Client: The target is a Nitrosopumilus output domain-containing protein from Nitrosotenuis, possibly just one domain of it: MVRISDEIERDVIHLIVEKRLFSISKQTCDLVGNRLQEKYGCYFDKCLEHPEYLLDILSEAYGASAKNIVNQILDDLEQLSITPKIESFQTRLTKFVS

The starting binder is a nanobody: QVQLVESGGGLVQAGGSLRLSCAASGISLIFYDVAWYRQDPGKQRALVARITTGGSTDYDDSVKGRFTISRDNAKNTVHLQMNSLKPEDTAVYYCNAVTVDGIANYWGQGTQVTVSS

Predicted starting complex, target first:
């Protein structure tokens, strides 16, 4: 039960992050994904459990402008049903942009 | 806080060489196209050399064969090797780093290059 819900939440966050980056450009999406793999051994599928990995790579990629990208991700999340894990993810991203 | 810091400028005789360095902090240059621009008093900055994230290079015609741009992603630096310098190369040289999407765009404060006859 909880295992299946966790997989769905992970997949939704993966999709939202990946599509947001892809909407900027395919190259941006590829570079961020490749850097996640290189530095943390993962991909967008771990963003839900490890938002700090995503935020670190976005900071490397954009510096101060990472805040703009993270705000766009937060906007994309506004339409989702809030679960404890998604709420925790949102809270961490909100702290980053505050 | 993002910083690009240029170094390596100075006074050199015509025919000499200089090596400019651009060191970045607060960002990783692996995500950036990096360029050297020059500025003459009262004029807009002009592209001198550029190196893409993938390593492709492009040069202004006036410096081809004399200048070489290179990147060292491990050290988070970009260099401009300036050989066979001419008095007309005298200018302030700026490092510019921009993401492919243009969302992030940073400039250094510049380094003076002066080539005497």
């Amino acid at each position: 039960m909880v295992r299946i819900s966790d997989e769905i939440e992970r997949d939704v966050i993966h999709l939202i992050v990946e599509k947001r980056l892809f909407s900027i450009s395919k190259q941006t999406c590829d570079l961020v994904g490749n850097r996640l793999q290189e530095k943390y051994g993962c991909y967008f599928d771990k963003c839900l459990e490890h938002p700090e990995y995503l935020l670190d790579i976005l900071s490397e990629a954009y510096g101060a402008s990472a805040k703009n990208i993270v705000n766009q991700i937060l906007d994309d999340l506004e339409q989702l049903s809030i679960t404890p894990k998604i709420e925790s993810f949102q809270t961490r991203l909100t702290k980053f942009v505050s | 806080q993002v910083q690009l810091v240029e170094s390596g400028g100075g006074l050199v005789q015509a025919g000499g060489s200089l090596r400019l360095s651009c060191a970045a902090s607060g960002i990783s240059l692996i995500f950036y196209d990096v360029a050297w621009y020059r500025q003459d008093p009262g004029k807009q900055r002009a592209l001198v050399a550029r190196i893409t994230t993938g390593g492709s290079t492009d040069y202004d015609d006036s410096v081809k064969g004399r200048f070489t741009i290179s990147r060292d992603n491990a050290k988070n630096t970009v260099h401009l090797q300036m050989n066979s310098l001419k008095p007309e190369d005298t200018a302030v040289y700026y490092c510019n780093a921009v993401t492919v999407d243009g969302i992030a765009n940073y400039w250094g404060q510049g380094t003076q290059v002066t080539v005497s006859s």

Where does it sit?

Consultant: Its CDR1 and CDR3 loops meet a mostly helical surface that includes target Leu31, Glu60, Ala61 and Tyr62. Numbering is sequential along each chain, with no antibody scheme. All complexes here are models, so every outcome is predicted rather than measured.

Client: The first step is tyrosine 32 to histidine in CDR1. The tyrosine rests against target Ala61 and hydrogen-bonds to its backbone. What happens?

Consultant: The modelled interaction gets stronger, making this the running best. Histidine keeps both contacts with a smaller ring, so they don't explain the gain.

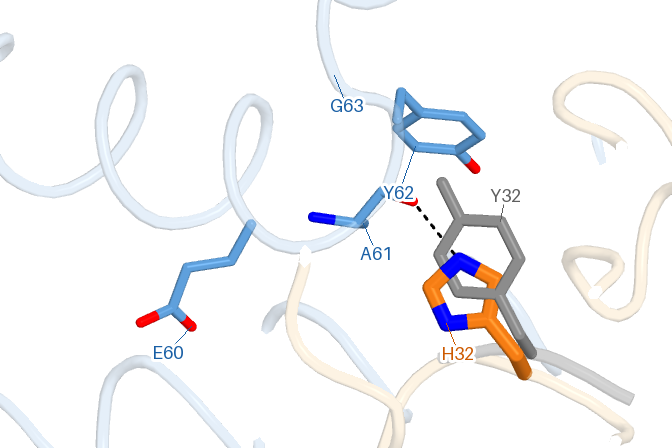
Tyrosine 32 to histidine near target Glu60 to Gly63, with the old side chain gray, the new orange and the target blue. In every panel, a dashed line is a polar contact in that particular model; the text goes by what most predictions agree on, which may be fewer bonds.

Client: What about valine 100 to phenylalanine in CDR3? The valine touches target Gln27 and Leu31.

Consultant: The modelled interaction weakens, so valine stays. The ring keeps target Gln27 but trades Leu31 for Ser25, probably a poorer partner for a hydrophobic group.

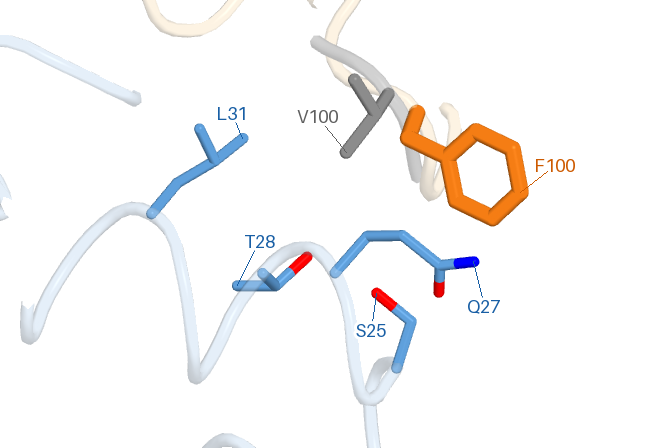
Valine 100 to phenylalanine near target Ser25, Gln27 and Leu31.

Client: And isoleucine 27 to phenylalanine, where CDR1 leans on target Glu60?

Consultant: The predicted interaction is far weaker, and isoleucine remains. No reliable pose emerges; perhaps the rigid ring doesn't fit.

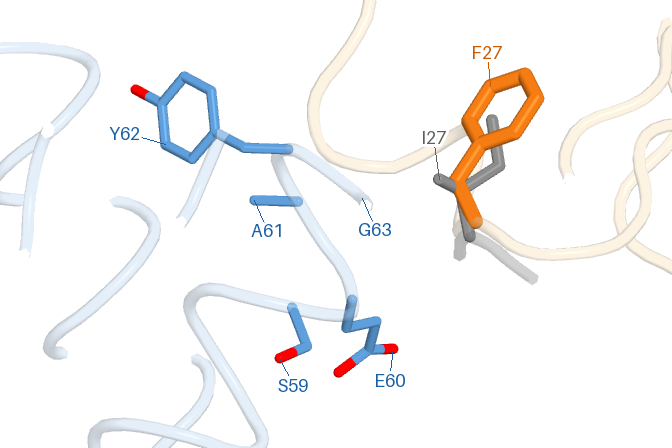
Isoleucine 27 to phenylalanine near target Ser59 to Gly63.

Client: Next come serine 28 to lysine and isoleucine 103 to threonine. The CDR1 serine touches target Glu60, their backbones hydrogen-bonded; the CDR3 isoleucine meets target Ile24 and Tyr62.

Consultant: Together they weaken the modelled interaction greatly, and neither is kept. The binder's placement becomes uncertain, and this step alone can't apportion blame.

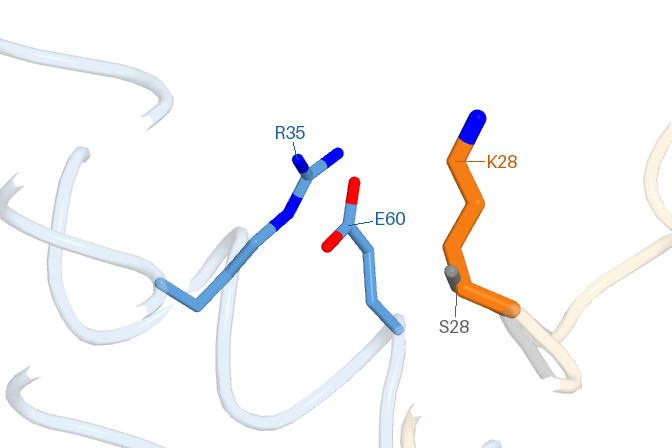
Serine 28 to lysine, overlaid on the earlier pose, near target Arg35 and Glu60.

Client: How about phenylalanine 31 to leucine? That CDR1 ring contacts target Leu31, Val32, Arg35, Ile57, Glu60 and Ala61.

Consultant: A stronger modelled interaction makes this the running best. Leucine keeps only target Arg35, Glu60 and Ala61. Elsewhere, binder Ser28 gains a hydrogen bond to target Glu60, and binder Val2 and Thr99 reach target Gly63 and Leu31 respectively, while CDR3 loses some contact with target Gln27 and Ile24. The smaller side chain may let the loops settle better.

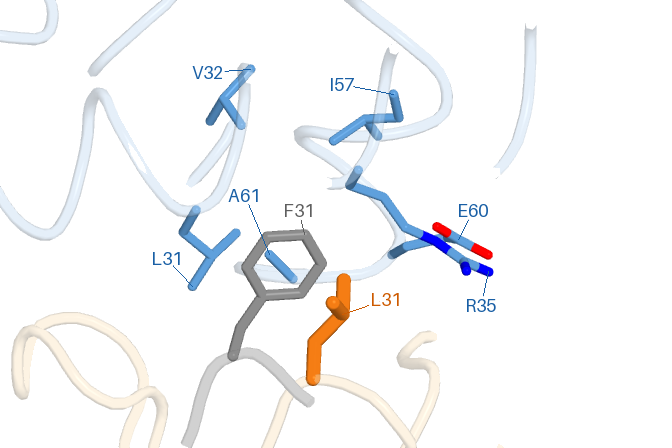
Phenylalanine 31 to leucine near target Arg35, Glu60 and Ala61.

Client: And serine 28 to lysine alone? Serine now has that extra bond to target Glu60.

Consultant: The modelled interaction is essentially unchanged, so the running best stands. Lysine retains the packing and backbone bond but loses the extra one, suggesting it contributes little.

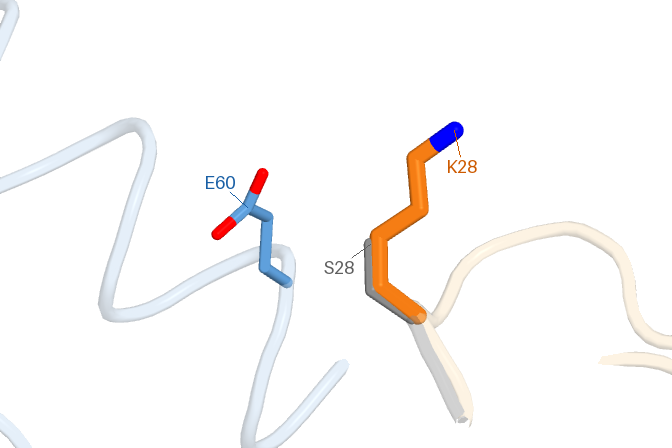
Serine 28 to lysine beside target Glu60.

Client: What if serine 28 to lysine comes with isoleucine 30 to tryptophan? The serine holds target Glu60, while that CDR1 isoleucine only grazes target Arg35.

Consultant: The modelled interaction strengthens, and both substitutions carry forward. In a shifted pose, binder Trp30 lies against target Leu31, Val32, Arg35, Ile57 and Ala61 and hydrogen-bonds to Glu60. Binder Lys28 keeps the backbone bond, though near the similarly positive target Arg35. Binder Leu31 trades target Arg35 and Glu60 for target Leu31 and Tyr62. Since lysine alone changes little, tryptophan probably drives the gain, covering a largely hydrophobic patch while offering a hydrogen-bond donor.

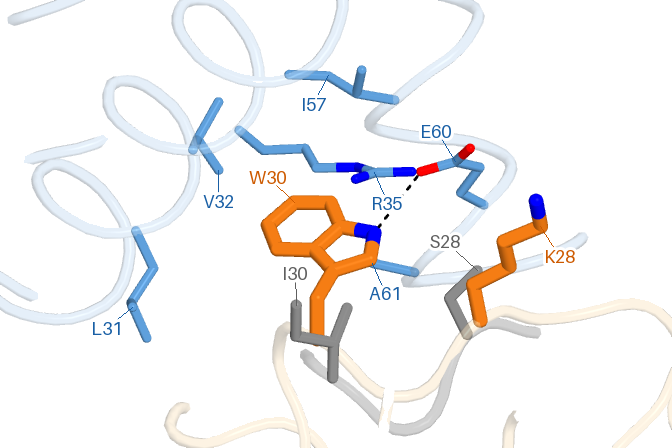
Isoleucine 30 to tryptophan and serine 28 to lysine near target Arg35, Ile57 and Glu60, with the old binder overlaid on the new pose.

Client: Does glycine 54 to aspartate matter? This CDR2 glycine has no lasting target contact.

Consultant: Predicted strength stays about level, and glycine is retained. Aspartate finds no steady partner either, which probably explains it.

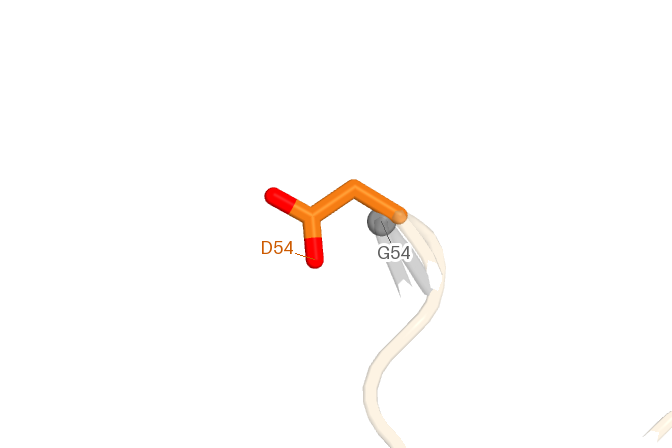
Glycine 54 to aspartate, with no target residue close enough to show.

Client: And next door, threonine 53 to valine? Since the shift, threonine touches target Leu31.

Consultant: That makes the modelled interaction much weaker, so threonine stays. Valine touches the same residue, leaving the drop unexplained by contacts. Their shapes are similar, so the hydroxyl may matter.

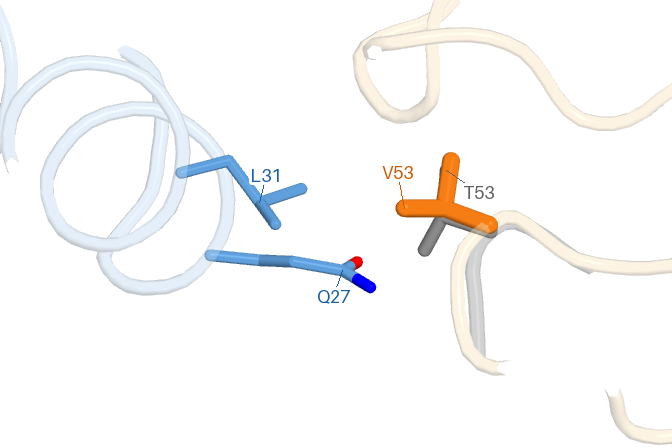
Threonine 53 to valine near target Gln27 and Leu31.

Client: What about tyrosine 106 to tryptophan? This CDR3 tyrosine hydrogen-bonds to the backbone of target Tyr62.

Consultant: The modelled interaction weakens sharply, and the substitution is dropped. There is no dependable pose. Tryptophan is bulkier and lacks the hydroxyl, so it plausibly cannot reproduce that bond.

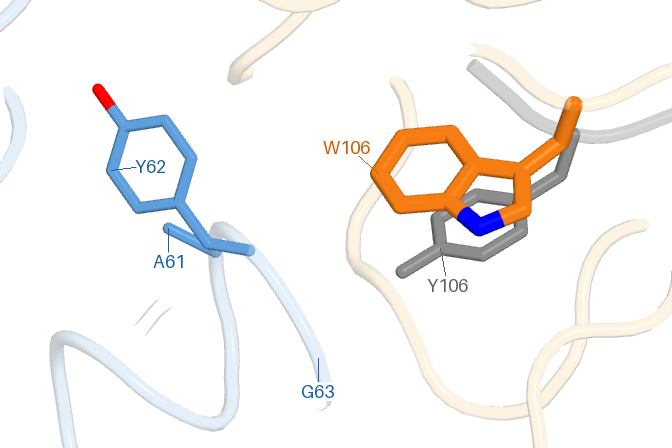
Tyrosine 106 to tryptophan near target Ala61, Tyr62 and Gly63.

Client: And isoleucine 103 to threonine by itself? Isoleucine now nestles against target Ile24, Tyr62 and Ile69.

Consultant: It gives a far weaker predicted interaction, so isoleucine stays. The pose is unresolved, but a smaller, polar side chain likely suits this hydrophobic cluster poorly. That could also explain its earlier result alongside lysine.

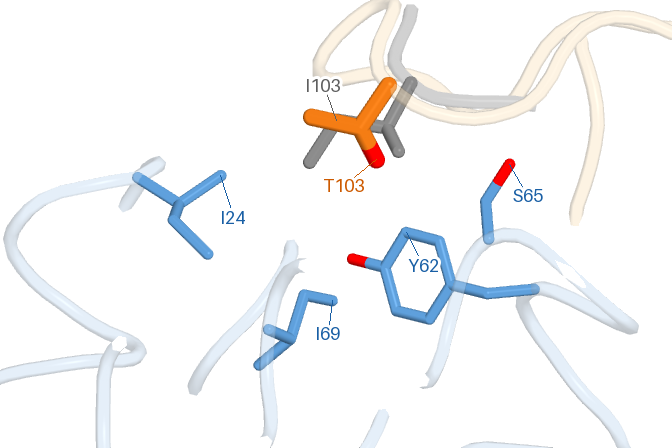
Isoleucine 103 to threonine near target Ile24, Tyr62 and Ile69.

Client: How do lysine 28 to arginine and threonine 99 to isoleucine fare? Lysine holds target Glu60 near Arg35; the CDR3 threonine touches target Tyr62.

Consultant: The modelled interaction gets much weaker, and both are discarded. With no trustworthy pose, charge repulsion and crowding are only guesses, and either substitution could be responsible.

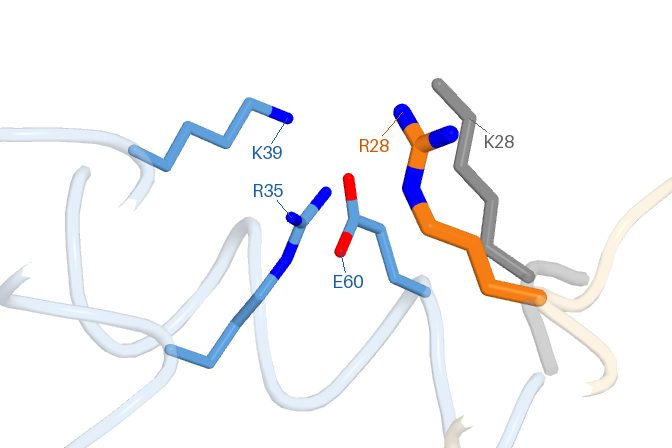
Lysine 28 to arginine, overlaid on the earlier pose, near target Arg35, Lys39 and Glu60.

Client: Take lysine 28 to tryptophan with valine 100 to lysine. The old lysine contacts target Glu60, the valine target Gln27 and Leu31.

Consultant: The predicted interaction is greatly weakened; the running best stands. The pose shifts, with binder Trp28 meeting target Leu31, Arg35, Glu60 and Ala61. Binder Trp30 loses target Val32, Arg35 and Ile57, and binder Lys100 has no stable contact. The tryptophans may compete for one patch, though losing valine could matter too.

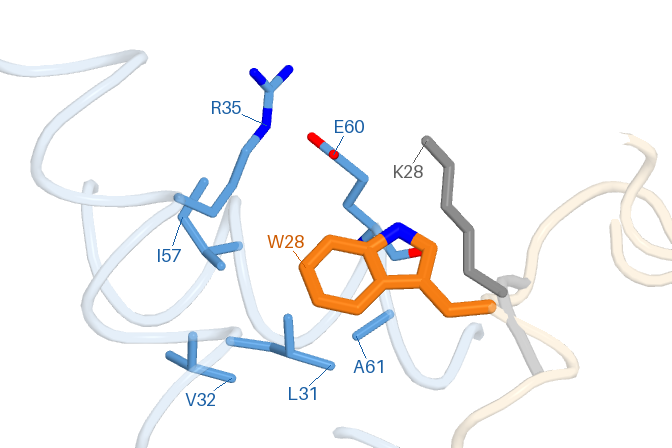
Lysine 28 to tryptophan near target Arg35, Glu60 and Ala61, with the old binder overlaid on the new pose.

Client: What of lysine 28 to phenylalanine with leucine 31 to glycine? Lysine sits on target Glu60, leucine on target Leu31, Ala61 and Tyr62.

Consultant: A much weaker modelled interaction rules the pair out. No clear placement emerges. Glycine removes packing and may loosen the loop, but its effect isn't isolated.

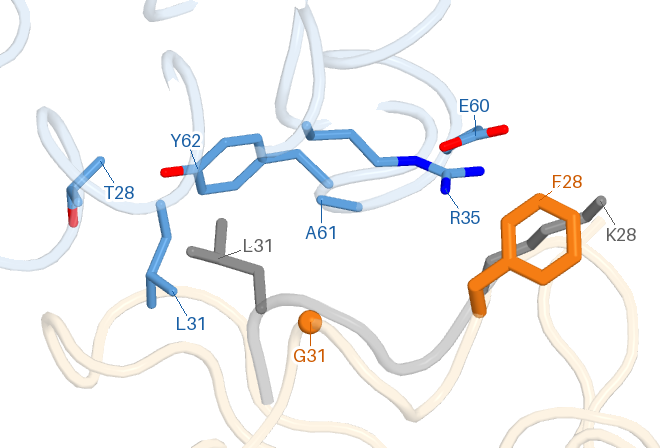
Lysine 28 to phenylalanine and leucine 31 to glycine, overlaid on the earlier pose, near target Leu31, Glu60 and Tyr62.

Client: And leucine 31 to phenylalanine with valine 100 to phenylalanine? Both old residues touch target Leu31, among their other neighbours.

Consultant: The modelled interaction becomes far weaker, and neither is adopted. The pose is uncertain; the added rings might crowd the interface.

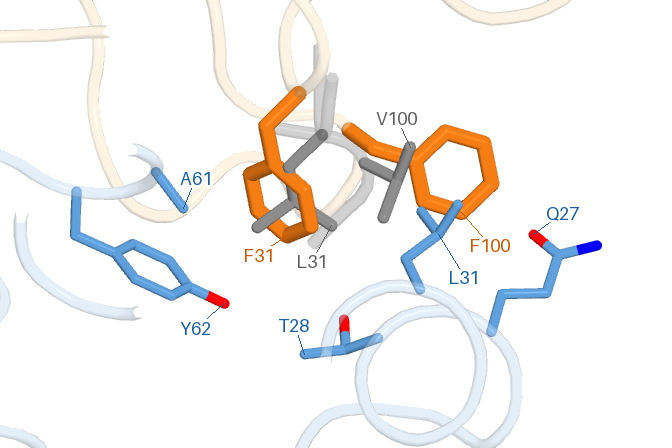
Leucine 31 to phenylalanine and valine 100 to phenylalanine near target Gln27, Leu31 and Tyr62.

Client: What does valine 100 to phenylalanine do alone here, with valine still against target Gln27 and Leu31?

Consultant: It weakens the modelled interaction severely, so valine stays. No convincing pose remains. The ring fares worse in both backgrounds, probably through bulk, and could account for the previous step's loss.

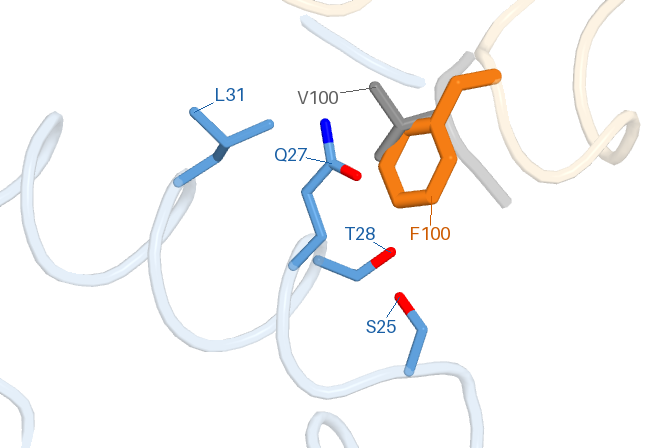
Valine 100 to phenylalanine beside target Gln27, Thr28 and Leu31.

Client: Which design comes out best?

Consultant: The one combining serine 28 to lysine, isoleucine 30 to tryptophan, phenylalanine 31 to leucine and tyrosine 32 to histidine. Its interface is confidently predicted, and its modelled interaction is far stronger than at the start: QVQLVESGGGLVQAGGSLRLSCAASGIKLWLHDVAWYRQDPGKQRALVARITTGGSTDYDDSVKGRFTISRDNAKNTVHLQMNSLKPEDTAVYYCNAVTVDGIANYWGQGTQVTVSS

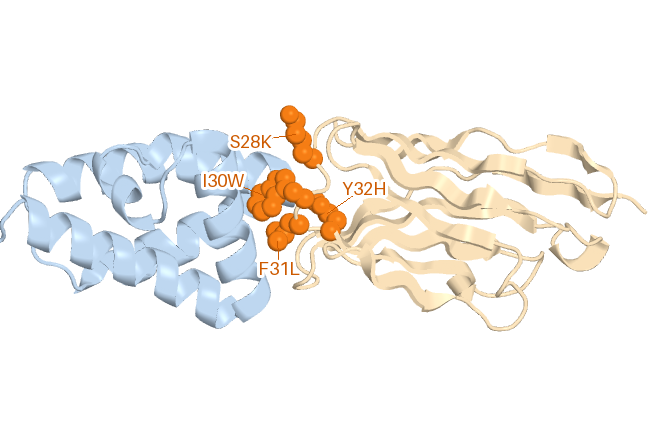
The final complex, target pale blue and binder pale orange, with changed side chains as orange spheres.

Client: So what does this target want?

Consultant: In CDR1, the predictions favor tryptophan at 30 over the patch around target Val32 and Ile57, aliphatic side chains at 27 and 31, and histidine at 32 bonding to the backbone of target Ala61. Position 28 holds target Glu60 through its backbone with either serine or lysine.

Elsewhere they favor hydrophobic binder Ile103 against target Ile24, Tyr62 and Ile69, along with the binder's compact Val100 and hydroxyl-bearing Thr53 and Tyr106. Binder Asp101 hydrogen-bonds to target Thr28 and Tyr62, though no step tests it. They disfavor phenylalanine at 27 or 100, valine at 53, threonine at 103 and tryptophan at 106.